# A nanobody against the spectrin beta chain

The target was the spectrin beta chain from the nematode order Rhabditida, possibly just one domain of it. Spectrins are scaffold proteins of the cytoskeleton. The site was a helical surface mixing aliphatic, polar and charged side chains, and the binder was a 125-residue nanobody (VHH).

Target sequence: MMRRWEDRWEYLQLTRSMRLGDTSDLFRFMIMVRDLLLWMNEVKREMTSQERPKDVSGVELLMNNHQSLKAEIDAREENFNACISLGRDLLNRKHYASSEIEKKLIKLTTERAEMMRRWEDRWEYLQLSEFLIIRNFERTTSQLTEWQ

Starting nanobody: QVQLVESGGGLVQAGGSLRLACIASGRTSDIPIRAWFRQAPGKEREFVAAIGGSGDITYYGESVKGRFTISRDNAKNTVYLQMNRLKPEDTAVYFCAARGFTPGSVYRSTSYKFWGQGTQVTVSS

A model of the two together, with the target as the first chain:
């Protein structure tokens, strides 16, 4: 029970100190989210290539580059986990920016899932492209043998 | 054990309204996000709406935006779906779902760990 204005002053100073610490953690959280979202935008841009492979060597190069991108994504897993943990911790403290923190957490997890889905879709496209290129090469080679 | 129980489904004329409720029980502090999905016969589950733990942040499927409103009452651990201007295309079993901040899209059913058994909504023309 708040009994006197002197007790209220001490309460306000404690609340201000806690708020300053929470603001520092919020700033760190927002930087981590920004950096991850920017990086995911770059990954999505890399996967939007309009380059169409024309031979086996070309498609294999694209597949190798795509697997390197997967390794880069996997290497960021700890960064995602740390960011999510900080956001959860801020929510558990009933931070004054809880709605914005929750919004960023939902955006972060949603954008990561969409990035991974795009990676899988492109991988399937590249595998199909390789299969078709090899099949077309085998058919063309058969036709040349028959003609001779 | 977390349990989600839907109610409020039924038969309604096109243009009418229904209000669905989903009561959560058990340990729900780690799964603050609630959502509604629907499934018509022979179709995949479709995202309808989602709401954050505070109730301030909402998401809607394009086909229901402007007609449906998701809300929650945390004192009752209940989430609601107000469905207005119902169309025959809204006919489906409506499912309540819950998740935390684990990896996964808020729009994708595979991102939700806990599910209710569903309530039927039928919109007649």

Residues are numbered sequentially along each chain, not by an antibody scheme. All structures and binding outcomes here were computed, and none came from an experiment. Each trial was made on the working design, meaning the best one up to that point.

## The loops around target Ile106 and Thr110

Trial 1 combined P32V in CDR1 with V106W in CDR3. Binder Pro32 had grazed target Glu102, while binder Val106 had rested on target Ile106 and made a backbone hydrogen bond to Thr110. Our calculations indicated that the pair strongly disfavored complex formation. No reliable pose emerged. Tryptophan may have been too bulky, or the loop may have needed proline's rigidity.

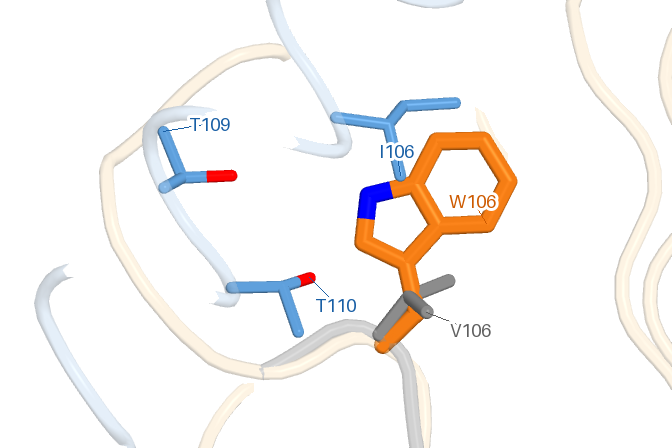
V106W overlaid on the earlier pose near target Ile106, Thr109 and Thr110, with the old side chain gray, the new one orange and target residues blue. In every panel, a dashed line is a polar contact in that particular model; the text counts only contacts that most of the models share.

Trial 2 paired I33L with G104T. Binder Ile33 had leaned on target Ile106, and binder Gly104 had only brushed target Thr109, Thr110 and Ala113. Introduced together, the swaps were a major setback for predicted binding. The nanobody could not be placed with confidence. Both swaps altered shape close to the helix, and their effects could not be separated.

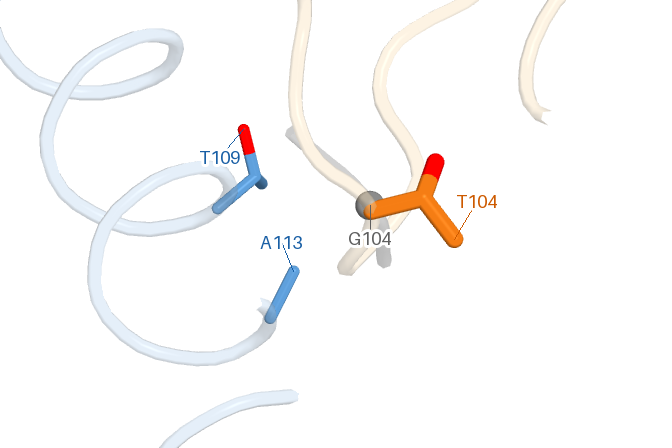
G104T beside target Thr109 and Ala113.

Trial 3 made Y59L in CDR2 along with G104L. Binder Tyr59 had lain against target Ile106, and Gly104 had skimmed the helix around target Thr109. Modelled binding deteriorated sharply, and no dependable complex was found. Losing a flat ring at one position or adding bulk at the other could have been responsible.

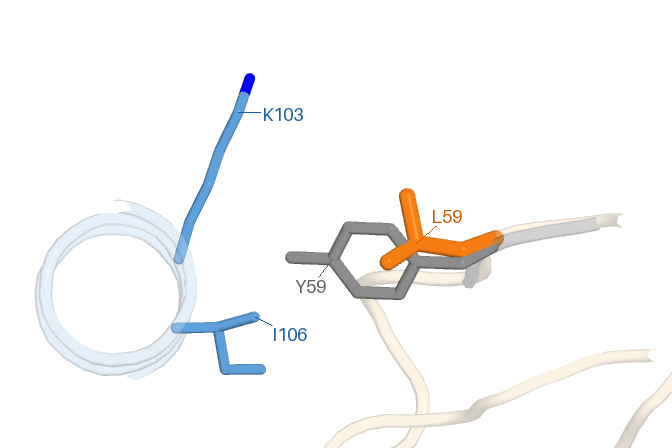
Y59L overlaid on the earlier pose, with target Lys103 and Ile106.

## Binder position 101 and the surroundings of target Glu102

Trial 4 tested F101K. Binder Phe101 in CDR3 had nestled among target Arg88, Leu91, Glu102, Leu105 and Ile106. The variant was predicted to associate far less readily than the working design, and it had no convincing pose. A flexible, charged lysine was probably a poor substitute for a ring on this largely nonpolar patch, even with Glu102 nearby.

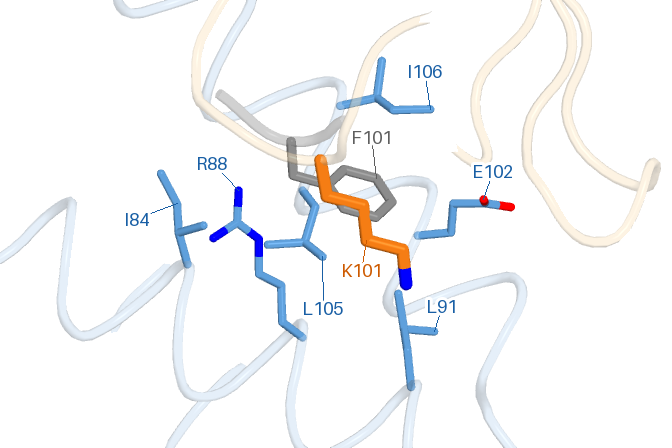
F101K overlaid on the earlier pose among target Ile84, Arg88, Leu91, Glu102, Leu105 and Ile106.

Trial 5 tried F101Y, replacing the same ring in the patch around target Leu91 and Leu105. Our calculations indicated that the swap was about neutral toward complex formation. Tyrosine kept the packing and added a hydrogen bond to target Glu102. Binder Gly104 gained a backbone-to-backbone hydrogen bond with target Thr109, while binder Ser105 lost contact with target Thr110. Gains and losses may have cancelled, and the swap was not kept.

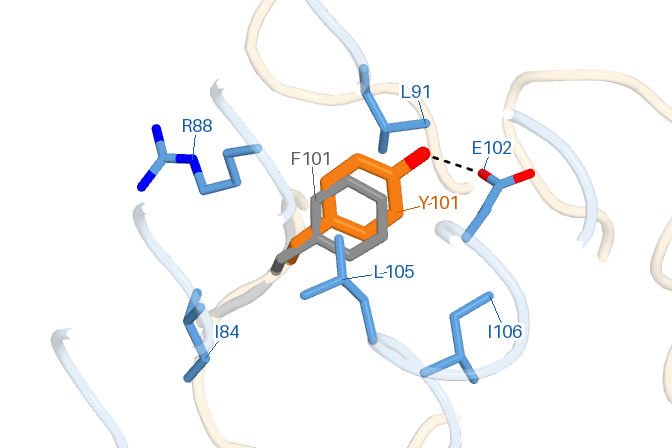
F101Y among target Ile84, Arg88, Leu91, Glu102, Leu105 and Ile106.

Trial 6 joined D56N to F101H. Binder Asp56 in CDR2 had touched and hydrogen-bonded to target Ser99, and Phe101 had covered the leucine patch. In this binder, the pair was a severe setback for computed binding. No pose could be trusted. Histidine's smaller, more polar ring may have suited the patch poorly, though removing the aspartate's charge could also have mattered.

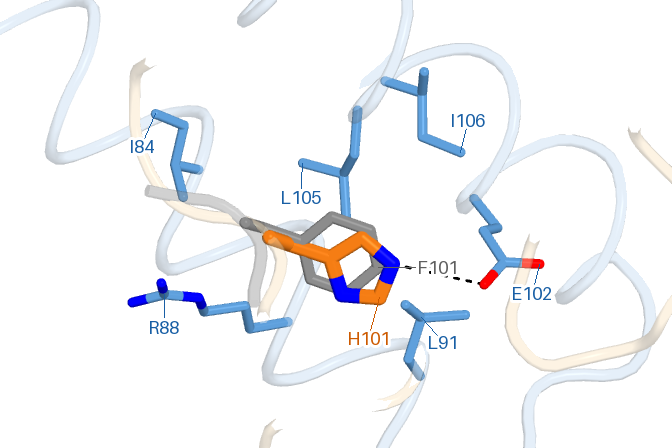
F101H near target Arg88, Leu91, Glu102, Leu105 and Ile106.

Trial 7 introduced G53R in CDR2, where binder Gly53 had made a backbone hydrogen bond to target Glu102. Predicted binding fell steeply, leaving no well-defined complex. Although arginine might have paired with Glu102, its large charged tip may have been hard to accommodate near target Leu91.

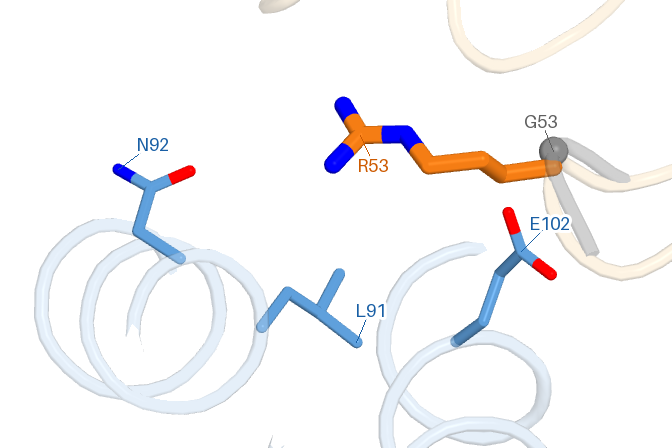
G53R overlaid on the earlier pose, with target Leu91, Asn92 and Glu102.

Trial 8 combined D56S with F101L. Binder Asp56 had bonded to target Ser99, and Phe101 had spanned the surface from target Arg88 to Ile106. This variant was expected to associate much less readily than the working design. Its position on the target remained uncertain. Leucine kept the nonpolar character without the flat ring, which might have been insufficient, but the serine swap clouded that reading.

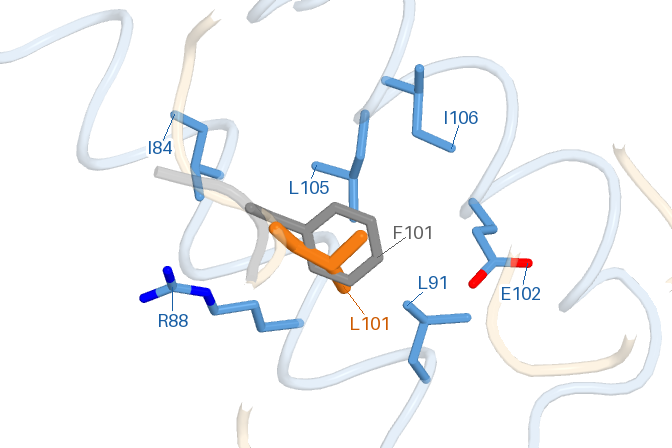
F101L overlaid on the earlier pose near target Arg88, Leu91, Glu102, Leu105 and Ile106.

## Along the helix from target Lys103 to Arg117

Trial 9 made I57V in CDR2, where binder Ile57 had rested against target Lys103. Our calculations indicated that the swap strongly favored complex formation, and the variant became the working design. Valine still packed against Lys103, while binder Asp56 lost its hydrogen bond to target Ser99. The contacts did not explain the gain. Trimming one carbon may have let the loop sit more comfortably along the lysine's aliphatic stem.

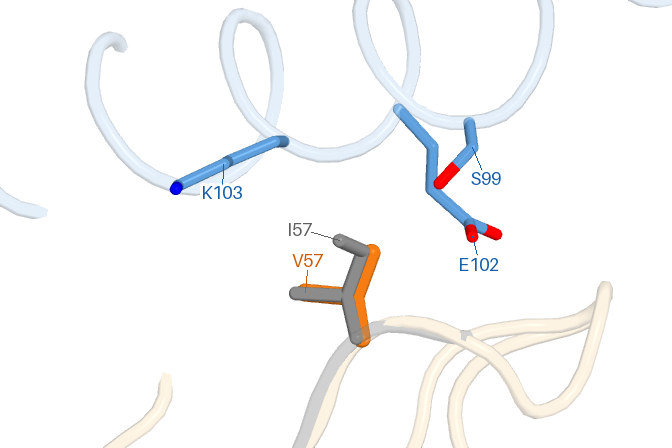
I57V beside target Ser99, Glu102 and Lys103.

Trial 10 tested R108L on this new background. Binder Arg108 in CDR3 had sat close to target Arg117, another positive charge. Introduced here, the swap was a large setback for predicted binding. Leucine made no lasting contact with the target, although binder Asp30 gained a salt bridge to target Arg88. Removing the like-charge pair should have eased repulsion, so the contacts left the result unexplained. Arginine may have supported the loop or suited nearby target Glu114.

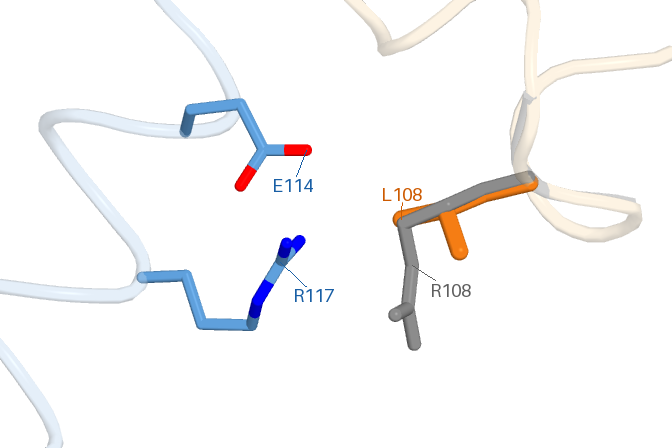
R108L with target Glu114 and Arg117.

Trial 11 introduced G104R, at the binder glycine that had lightly touched target Thr109, Thr110 and Ala113. Computed binding deteriorated greatly, and no credible pose was obtained. With no other swap present, the result suggested little room for a side chain, or a backbone turn that needed glycine.

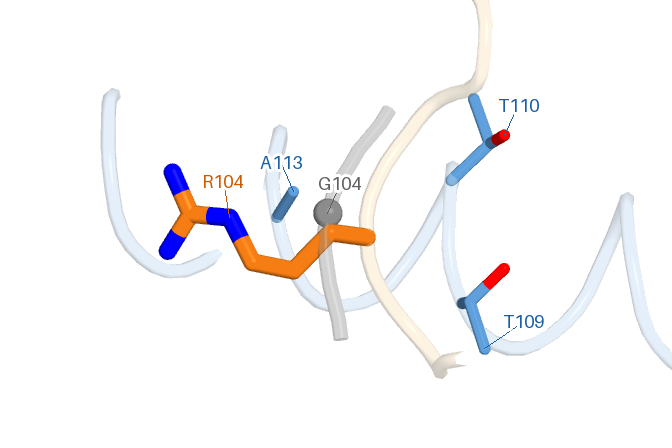
G104R overlaid on the earlier pose, with target Thr109, Thr110 and Ala113.

Trial 12 tried G104D, putting a short acidic side chain where glycine had skirted target Thr109 and Ala113. The variant was predicted to associate far less readily than the working design. Again there was no reliable placement. Since opposite charges fared alike, space or backbone geometry was the likelier constraint, which also fitted the earlier threonine and leucine variants.

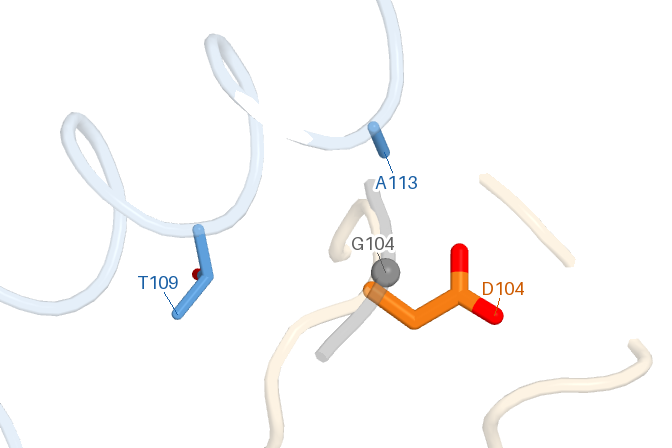
G104D beside target Thr109 and Ala113.

Trial 13 made S105P, where binder Ser105 had lain against target Thr110. Our calculations indicated that the swap heavily disfavored complex formation. Proline kept that contact, but binder Val106 lost its backbone hydrogen bond to Thr110, and binder Tyr107 no longer packed there. A salt bridge from binder Asp30 to target Arg88 and a backbone hydrogen bond from binder Gly104 to target Thr109 appeared without making up the loss. Proline's constrained backbone probably pulled the following residues out of position.

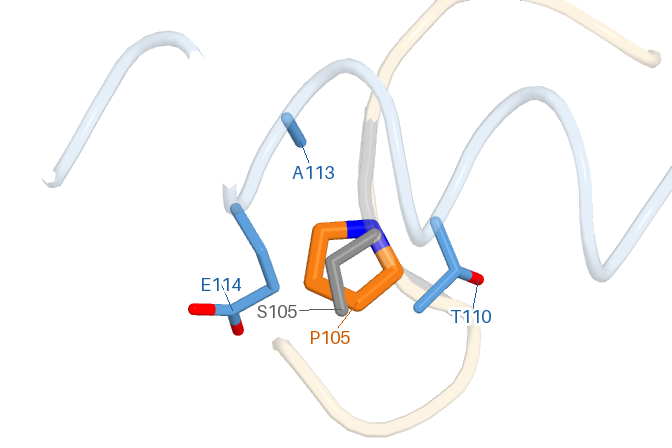
S105P near target Thr110, Ala113 and Glu114.

## Where CDR2 and CDR3 meet the target

Trial 14 tested Y59F, removing the hydroxyl from the binder ring that had leaned on target Ile106. Introduced alone, the swap was a major setback for modelled binding. The complex had no dependable pose. Packing did not account for this, since the ring remained. The hydroxyl may have had a polar or structural role that the contacts did not reveal.

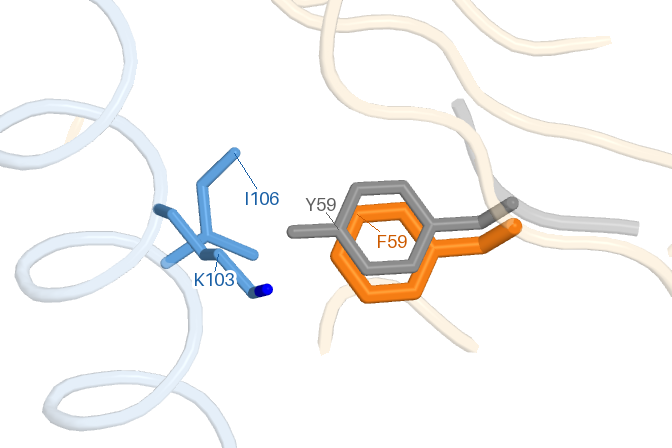
Y59F with target Lys103 and Ile106.

Trial 15 paired G53E with Y59H. The backbone of binder Gly53 had bonded to target Glu102, and binder Tyr59 had packed against target Ile106. Predicted binding worsened drastically, and the nanobody could not be confidently positioned. The new glutamate might have repelled Glu102, but the loss of tyrosine could have been enough, given trial 14.

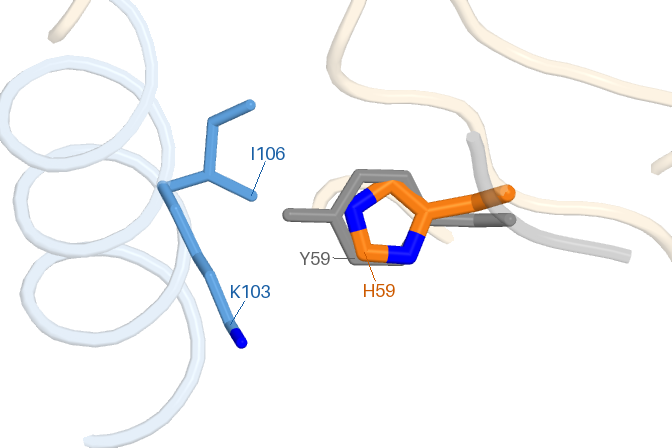
Y59H with target Lys103 and Ile106.

Trial 16 combined G104Y with V106L. Binder Gly104 had grazed the helix near target Thr109, while binder Val106 had touched target Ile106 and bonded through its backbone to Thr110. The variant was expected to associate much less readily than the working design, with no clear pose. Replacing Gly104 had been costly by itself, so this said little about leucine at binder position 106.

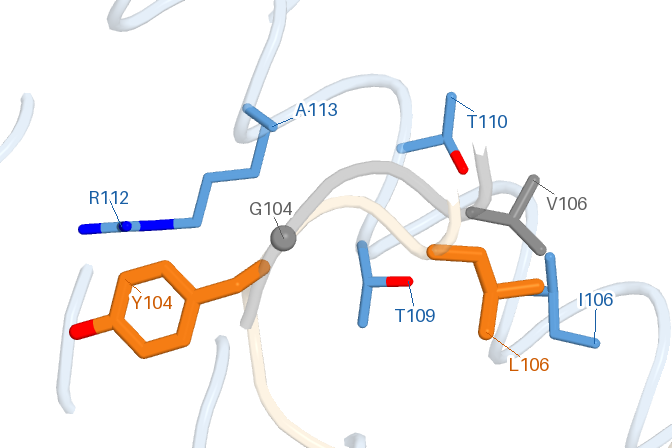
V106L and G104Y near target Ile106, Thr109, Thr110, Arg112 and Ala113.

Trial 17 joined G53M to F101Y. Binder Gly53 had made its backbone bond to target Glu102, and binder Phe101 had packed against target Arg88, Leu91, Glu102, Leu105 and Ile106. Our calculations indicated that the pair favored complex formation, and both swaps entered the working design.

Met53 preserved the backbone bond, so that position did not require glycine, and an uncharged side chain may have suited it better than arginine or glutamate. Tyr101 kept its packing except with Ile106, hydrogen-bonded to Glu102 and made a backbone hydrogen bond to Arg88. Binder Gly104 also gained a backbone hydrogen bond to target Thr109. These bonds may have steadied CDR3. Neither swap could take sole credit, since G53M was never tried alone and F101Y had been neutral before Val57 was present.

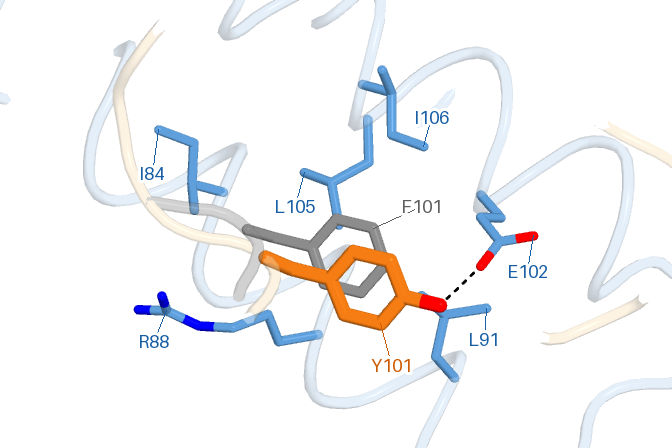
F101Y within the G53M and F101Y variant, among target Arg88, Leu91, Glu102, Leu105 and Ile106.

## What the target wants from a binder

The best design overall carried G53M, I57V and F101Y. It was predicted to bind far better than the starting nanobody, although confidence in its modelled interface was only moderate.

Final nanobody: QVQLVESGGGLVQAGGSLRLACIASGRTSDIPIRAWFRQAPGKEREFVAAIGMSGDVTYYGESVKGRFTISRDNAKNTVYLQMNRLKPEDTAVYFCAARGYTPGSVYRSTSYKFWGQGTQVTVSS

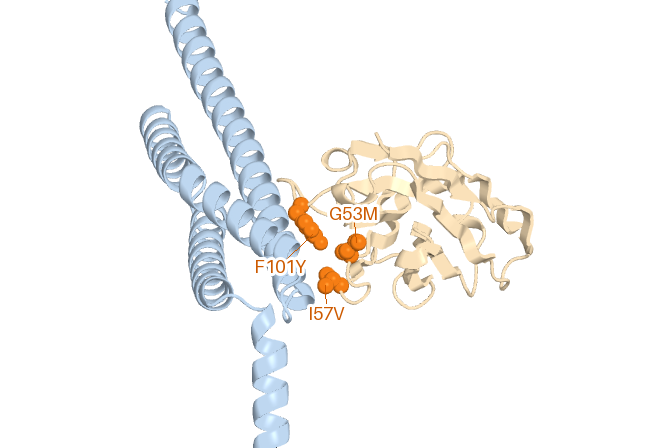
The whole final complex, with the target pale blue, the binder pale orange and the side chains changed by G53M, I57V and F101Y as orange spheres.

The predictions favored a six-membered aromatic ring at binder position 101, against target Arg88, Leu91 and Leu105, with tyrosine also able to bond to Glu102. In CDR2 they favored valine over isoleucine at 57, against target Lys103, and tyrosine at 59, against target Ile106. Methionine at 53 was favored in combination with Tyr101 and kept the backbone bond to Glu102. Binder Ile33 and Val106 supplied further aliphatic packing on target Ile106, though neither was varied alone.

Along target Thr109 and Thr110, the predictions favored keeping binder Gly104, Ser105, Val106 and Tyr107 close to the helix, with backbone hydrogen bonds intact. They argued against replacing Gly104 or Tyr59, and against proline at 105, lysine at 101 or arginine at 53. They also favored keeping binder Arg108 over leucine, despite the like charge of target Arg117 nearby.